Student: The target is a CN hydrolase domain-containing protein from Deferribacter: MNIGCVQIKIEEDVQKNIEKVNELTSDYSNYIFLLPELFTTGFNYEHIEKQSENHFEVLQGLSEKNIYMGSILRFKDGKRYNSFFVKYKKEVYFVYDKVNLFPLMDEDKYFSPGNGYYTFDINGVTAGCAICFDLRYCEVFYHLRNGGAKIVFLPAEWPAKRVEHFRALSIARAIENQLYFVCCNVIGNTWSDVFGGNSMIIDPWGKVLADAKNFVDKVIVSEVDLKLVEEVRNKLPMRRDYER

The starting minibinder is: MTAIEAKVYRQLLSKLLDSSSSISEEDIELSVESYENDDGNPRKRVSLRVGDFSISGVWPASLERR

Predicted structure:
């Protein structure tokens, strides 16, 4: 199973962001690429407030050679959600609306929280997803593990000044839940903050298989063997009762 | 369907119907299962499938009424 992260600086122009992703991934086929949180718009609240309808058609601009995942602004019943999407061939699927909104960037004033945590299957693989600030809530990943997730995808816009928390928590989530952890962050200065990159692909032992560090507009890739998840869980079995 | 199954079903359905404009309720396959996860914990799962894609909600079997 071939996976990657597309660590980019988000531009104001949505089409430029789409083109950048396609250019960076142009030499890859049959990969699953994770994009950053809200990679089309970022947390540009002036832009977001002017938006009165969904623009999912922009995701059709992504290459059909690969699967793309990330998050995008979604309107439903007069509410805004930060929604995890899966673009598979010509279809766009929504999986998860971000539950743990970031109050220090006023996300809870512009967005509504989702109603639960979900898994999805693609090509026979059970995956989980969470978004950015969810990373601080260990119970999210425990739930995804209990739902059968062998790999978790986390798009983020994580500030540079706390990027060491992003690294430490991402590695911890992979270790404690014995799953692959794929996290993709924004890099560089934007209108909203300075972002720290450090996108990673982490195995069920906590080994960092690929690390984008502070490189701007960087693709990282790894081939992952989901049989390793079963091997790790059999070698070091854990019995946790999350009902308490 | 139990009350929890129906609630999870509606949440998943709402997400799928917001997806690609080509998806209709007729194309969606529902499954409901009870299983033990890798930790040996009893679980309930509702899944909705469209082609090669499926989305699921999972909860502890202990939450089911009787």
């Amino acid at each position: 199973m071939n996976i990657g992260c597309v660590q980019i600086k988000i531009e104001e122009d949505v089409q430029k962001n789409i083109e950048k992703v396609n250019e960076l991934t142009s030499d890859y086929s049959n990969y699953i690429f994770l994009l950053p949180e809200l990679f089309t718009t970022g947390f540009n609240y002036e832009h977001i407030e002017k938006q009165s309808e969904n623009h999912f058609e922009v995701l059709q601009g992504l290459s059909e050679k690969n699967i793309y995942m990330g998050s995008i602004l979604r309107f439903k019943d007069g509410k805004r959600y930060n929604s995890f999407f899966v673009k598979y061939k010509k279809e766009v699927y929504f999986v998860y609306d971000k539950v743990n909104l970031f109050p220090l960037m006023d996300e809870d004033k512009y967005f509504s929280p989702g109603n639960g945590y979900y898994t999805f299957d693609i090509n026979g693989v059970t995956a989980g997803c969470a978004i950015c600030f969810d990373l601080r809530y260990c119970e999210v990943f425990y739930h995804l593990r209990n739902g059968g997730a062998k790999i978790v995808f986390l798009p983020a816009e994580w500030p540079a000044k706390r990027v060491e928390h992003f690294r430490a928590l991402s590695i911890a989530r992979a270790i404690e839940n014995q799953l692959y952890f794929v996290c993709c962050n924004v890099i560089g200065n934007t209108w909203s903050d300075v972002f720290g990159g450090n996108s990673m692909i982490i195995d069920p032992w906590g080994k960092v298989l690929a690390d984008a560090k502070n490189f701007v507009d960087k693709v990282i890739v790894s081939e992952v063997d989901l049989k390793l998840v079963e091997e790790v869980r059999n070698k070091l079995p854990m019995r946790r009762d999350y009902e308490r | 369907m139990t009350a929890i199954e129906a609630k999870v079903y509606r949440q998943l359905l709402s997400k799928l119907l917001d997806s690609s404009s080509s998806i209709s309720e007729e194309d969606i396959e529902l499954s409901v299962e009870s299983y033990e996860n890798d930790d040996g914990n009893p679980r309930k799962r509702v899944s909705l499938r469209v082609g090669d894609f499926s989305i699921s909600g999972v909860w502890p079997a202990s939450l089911e009424r009787r």

Tutor: All structures and binding outcomes here come from computation, not measurement.

Student: The first mutant puts Y35F, R43P and S54N into the binder. Y35 and R43 graze target N146, and S54 pairs backbones with target D121. Is predicted binding tighter, looser or the same?

Tutor: Much looser. N54 adds a hydrogen bond to D121, but the binder loses links to target R145, N146 and G147. Proline lacks a backbone NH and may distort the second strand. The starting design remains the template, the best so far.

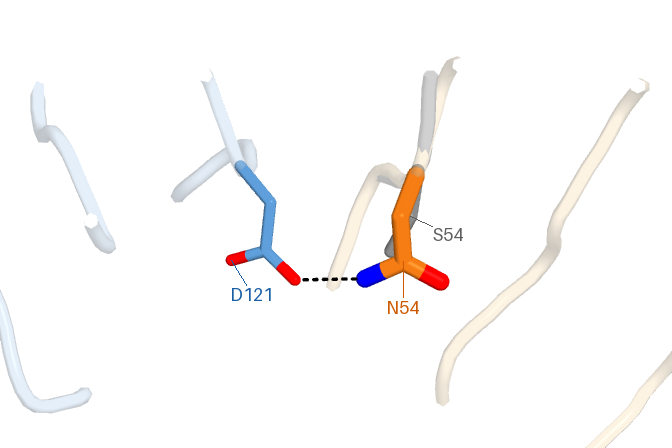
S54N beside target D121, with the old side chain gray, the new one orange and target residues blue. In every panel, a dashed line is a polar contact in that particular model; the description keeps to bonds found in a majority of the models.

Student: Next are S19W and F53V. Loop residue S19 hydrogen-bonds to the backbone of target V92 and F94; strand residue F53 rests on target V86, Y93 and F120. Is binding gained or reduced?

Tutor: Sharply reduced in the prediction, with no reliable pose. Tryptophan may crowd the loop, or valine may underfill the hydrophobic patch.

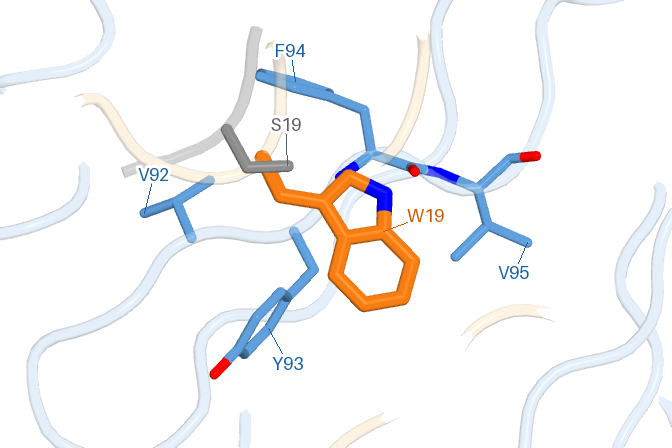
S19W overlaid on the template's pose, with target V92, Y93, F94 and V95.

Student: Would K15R with D52L be a gain or a loss? Helix residue K15 lies against target V95 and Y118 and salt-bridges D97, while D52 hydrogen-bonds to target Y88.

Tutor: A predicted loss. R15 keeps the bridge but brings its positive charge near target R74, and L52 cannot hydrogen-bond to Y88. Either could be responsible.

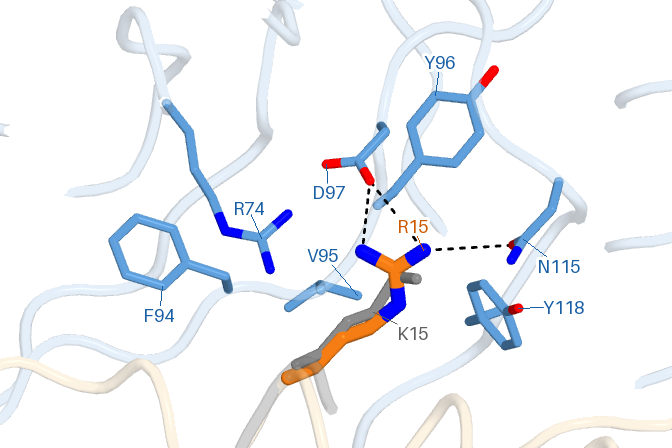
K15R with target R74, V95, D97 and Y118.

Student: D38 salt-bridges target R233, V50 brushes target Y93, and S56 pairs backbones with target T119. Does the D38M, V50A, S56P mutant outperform the template?

Tutor: No, it is predicted to underperform badly, and its placement is uncertain. Proline cannot donate a backbone hydrogen bond for strand pairing, and methionine removes the charge, so both are suspects.

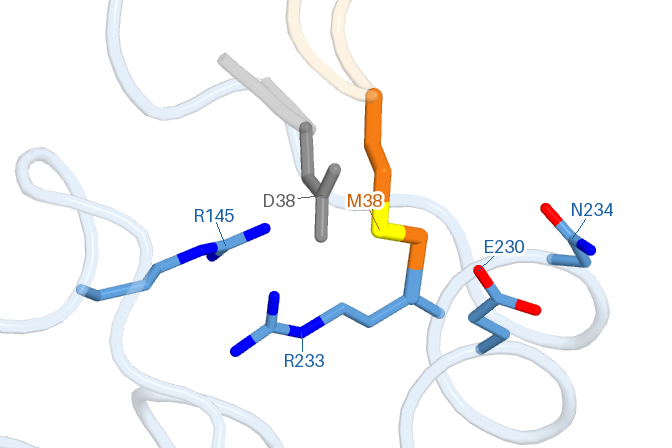
D38M near target R145, E230, R233 and N234.

Student: Up, down or flat for I23L, D38E and N41I? I23 touches target Y93, D38 has its bridge, and N41 hydrogen-bonds to the backbone of target R240.

Tutor: Flat, the model says. E38 preserves the bridge to R233, while the other two contacts go, suggesting they are dispensable. The template stays.

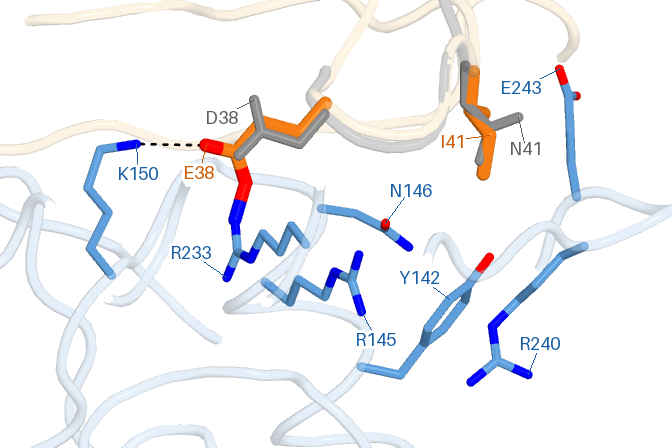
D38E and N41I near target R145, R233, R240 and E243.

Student: Should I expect Y35E, R43M and F53K to boost binding? Y35 and R43 skim target N146, and F53 covers the hydrophobic patch.

Tutor: No, expect a steep decline. K53 salt-bridges target E91 but leaves V86 and F120, and E35 has no stable contact. A salt bridge probably makes a poor replacement for a buried ring.

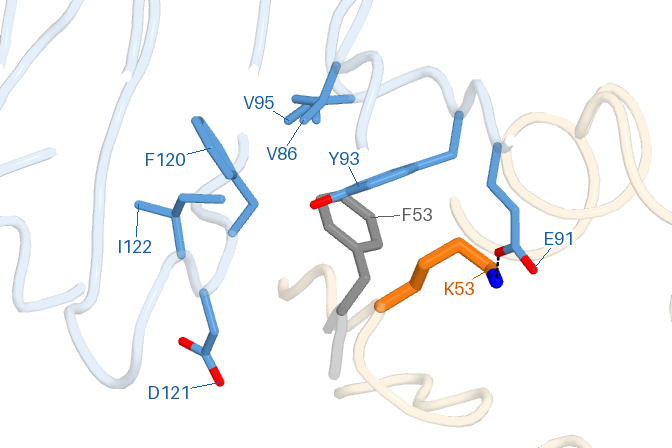
F53K with target V86, E91, Y93 and F120.

Student: What is the verdict on Q11R with V58S? Q11, in the helix, touches target N115 and hydrogen-bonds to Y118. V58, in the third strand, sits against target G147.

Tutor: Tighter, by prediction, so this becomes the template. R11 hydrogen-bonds to the backbone of N115, while S58 makes only faint contact. Binder D38 gains a bridge to target K150, and binder R43 bonds to the backbone of target N146. These polar links may explain the gain, but neither substitution can be credited alone.

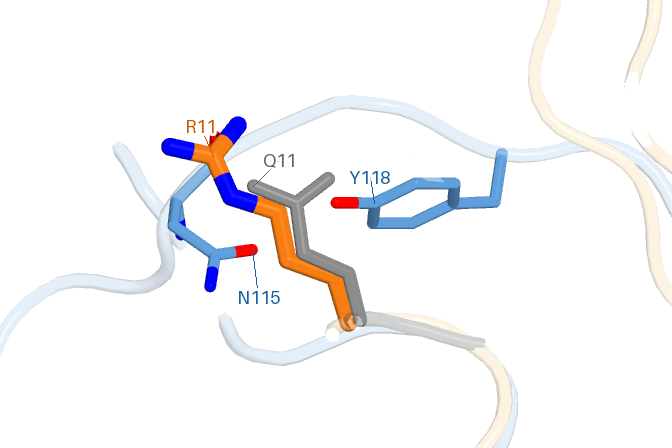
Q11R with target N115 and Y118.

Student: Is binding gained or reduced with S19W, N41D and S54I? The old residues bond to the backbones of target V92, R240 and D121, respectively.

Tutor: The computed binding is greatly reduced. I54 keeps the pairing, but W19 trades its hydrogen bond for contact with target F56, Q60 and V92, and D41 sits near target D241, inviting repulsion. Both mutants carrying W19 fare poorly, hinting that this loop prefers something small.

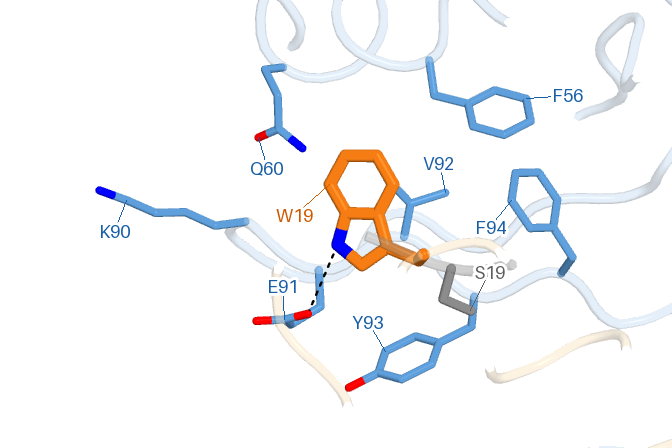
S19W with target F56, Q60, V92 and Y93.

Student: Gain or loss for S20I, R45N and F53Y? S20 bonds to target E91 and V92, R45 now only grazes target G147, and F53 fills its patch.

Tutor: A large predicted loss, without a dependable pose. Isoleucine removes the hydroxyl available to E91, and tyrosine may push one into hydrophobic surroundings.

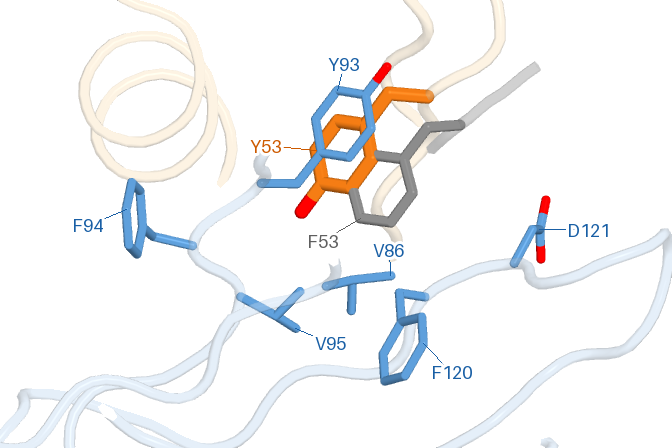
F53Y with target V86, Y93, V95 and F120.

Student: L12 leans on target Y118, and F53 on V86, Y93 and F120. Does L12N with F53M outperform the template?

Tutor: No, it falls far short in the model. Both new residues keep those neighbors, though binder K15 loses its bridge to target D97. Perhaps polar asparagine and flexible methionine pack less well, but the contacts alone hardly explain so large a drop.

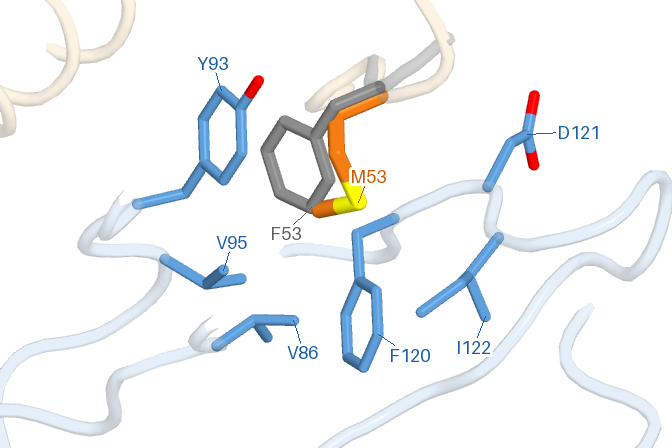
F53M with target V86, Y93, F120 and I122.

Student: Up, down or flat for R11V and K15P? R11 bonds to target N115, and K15 contacts target V95, D97 and Y118.

Tutor: Predicted binding goes far down. V11 touches N115 and Y118 without a hydrogen bond, and P15 reaches only target F94. Proline abandons lysine's contacts and probably disturbs the helix.

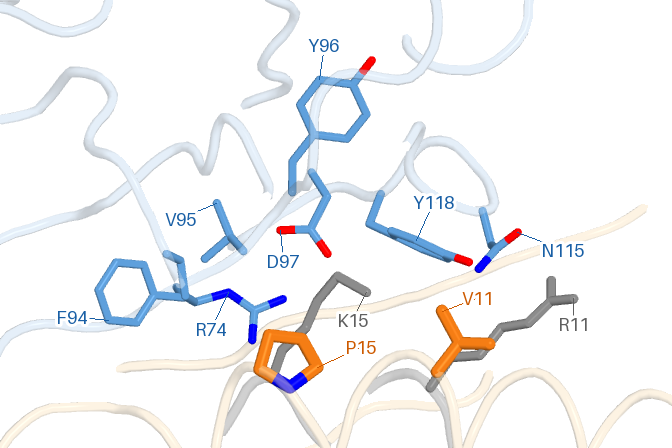
K15P and R11V with target F94, D97, N115 and Y118.

Student: Should I expect a boost from R11H, L16W and F53T? R11 bonds to target N115, L16 brushes target Y93, and F53 occupies the patch.

Tutor: No, expect a decline. H11 loses the bond. W16 lies against Y93 and bonds to the backbone of target F94, while T53 retains only Y93. The tryptophan may partly offset the missing phenylalanine.

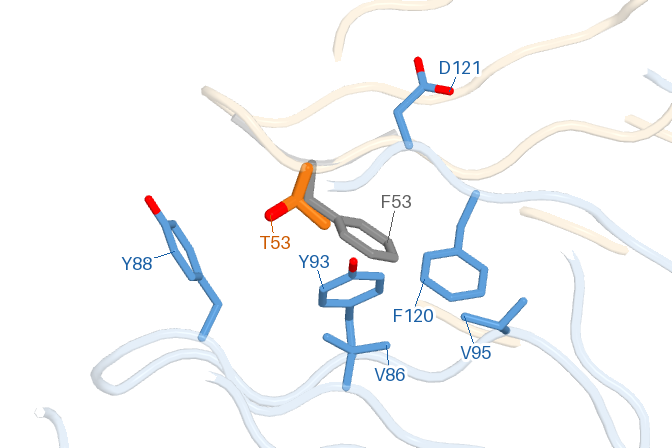
F53T with target V86, Y93, V95 and F120.

Student: Tighter, looser or the same with D18N and D52E? Helix residue D18 salt-bridges target R74 and K76; D52 touches target Y88 and bridges K89.

Tutor: About the same, computationally. N18 loses the bridges, while E52 keeps its own and hydrogen-bonds to Y88. Either the charge at 18 matters little or E52 compensates.

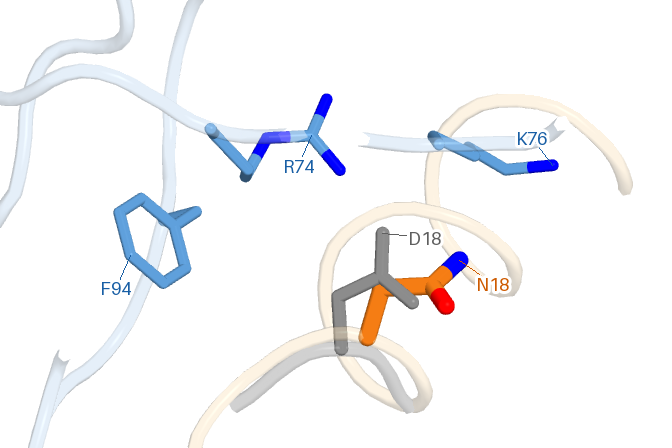
D18N with target R74, K76 and F94.

Student: Is binding gained or reduced with D18Y, Y35W and R43L? D18 has those bridges, Y35 skims target N146 and G147, and R43 bonds to target N146 and bridges E243.

Tutor: Neither; the prediction is essentially unchanged. Y18 rests on target K76, W35 on G147 and L43 on Y242. New packing may balance the lost charge pairs.

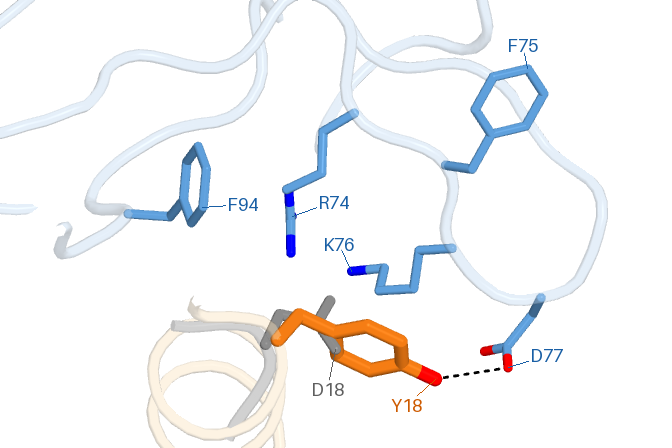
D18Y with target R74, K76 and F94.

Student: Would R11A with S54V be a gain or a loss? R11 bonds to target N115, and S54 pairs with target D121.

Tutor: Neither one, in the model, so the template holds. A11 makes little contact, suggesting arginine is not essential. V54 keeps the pairing, which uses backbone atoms.

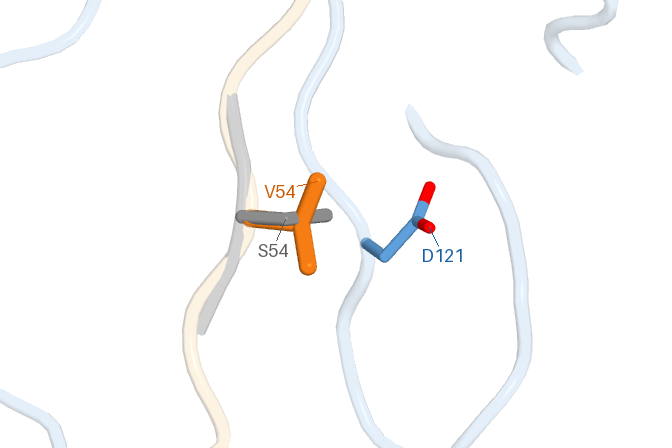
S54V beside target D121.

Student: K15 contacts target V95, D97 and Y118, N37 now just grazes target N146, and strand residue I55 sits on V95 and Y118. Does the K15Y, N37A, I55H mutant outperform the template?

Tutor: Yes, it is predicted to, and it becomes the template. Y15 spreads over target F94 through D97 and Y118, hydrogen-bonding to D97's side chain and backbone. H55 keeps isoleucine's neighbors and bonds to V95's backbone, and A37 settles against N146. Rings that both pack and hydrogen-bond plausibly outweigh the salt bridges that disappear, though their separate contributions are unknown.

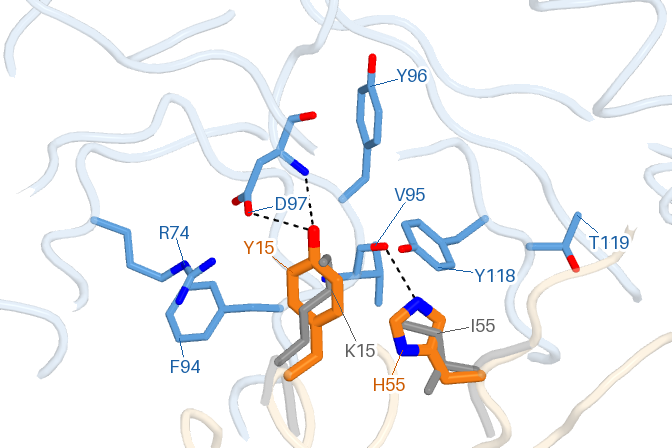
K15Y and I55H with target F94, V95, Y96, D97 and Y118.

Student: Up, down or flat for R11H, D18N and R43M? R11 bonds to target N115, D18 bridges target R74 and K76, and R43 bonds to target N146.

Tutor: Predicted flat, so the template is kept. H11 hydrogen-bonds to N115 and Y118, N18 to R74, and M43 still touches N146. Neutral contacts seem sufficient here.

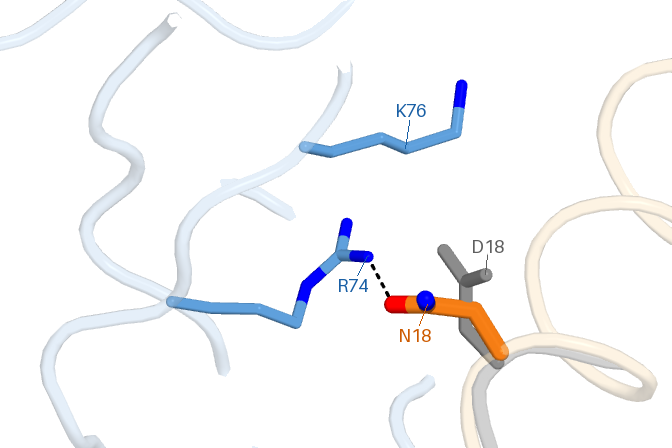
D18N with target R74 and K76.

Student: Which design is best overall?

Tutor: The one carrying Q11R, V58S, K15Y, N37A and I55H. It has a confidently modelled interface and is predicted to bind far better than the start: MTAIEAKVYRRLLSYLLDSSSSISEEDIELSVESYEADDGNPRKRVSLRVGDFSHSGSWPASLERR

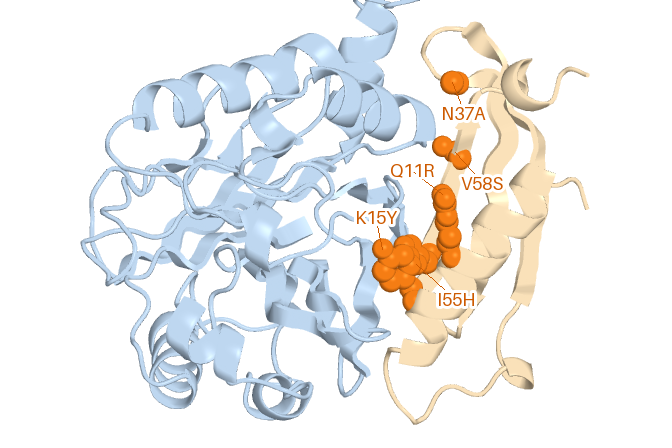
The final complex, target pale blue and binder pale orange, with side chains that differ from the start as orange spheres.

Student: So what does this target want from a binder?

Tutor: The predictions favor covering the surface around target Y93, V95, Y118 and F120. Keep phenylalanine at binder position 53: every mutant replacing it does worse, although each also carries other substitutions. Tyrosine at 15 and histidine at 55 appear to suit this surface by combining packing with hydrogen bonds, and leucine at 12 offers a hydrophobic partner for Y118.

They also favor backbone pairing of binder 54 and 56 with target D121 and T119, small polar residues at 19 and 20 beside target E91 through F94, and an acid at 38 facing target R233. Binder positions 11, 18 and 43 look more forgiving, accepting neutral replacements.

The models argue against proline in the helix or strands, tryptophan at 19, and like charges placed close together, as with binder R15 near target R74 or binder D41 near target D241.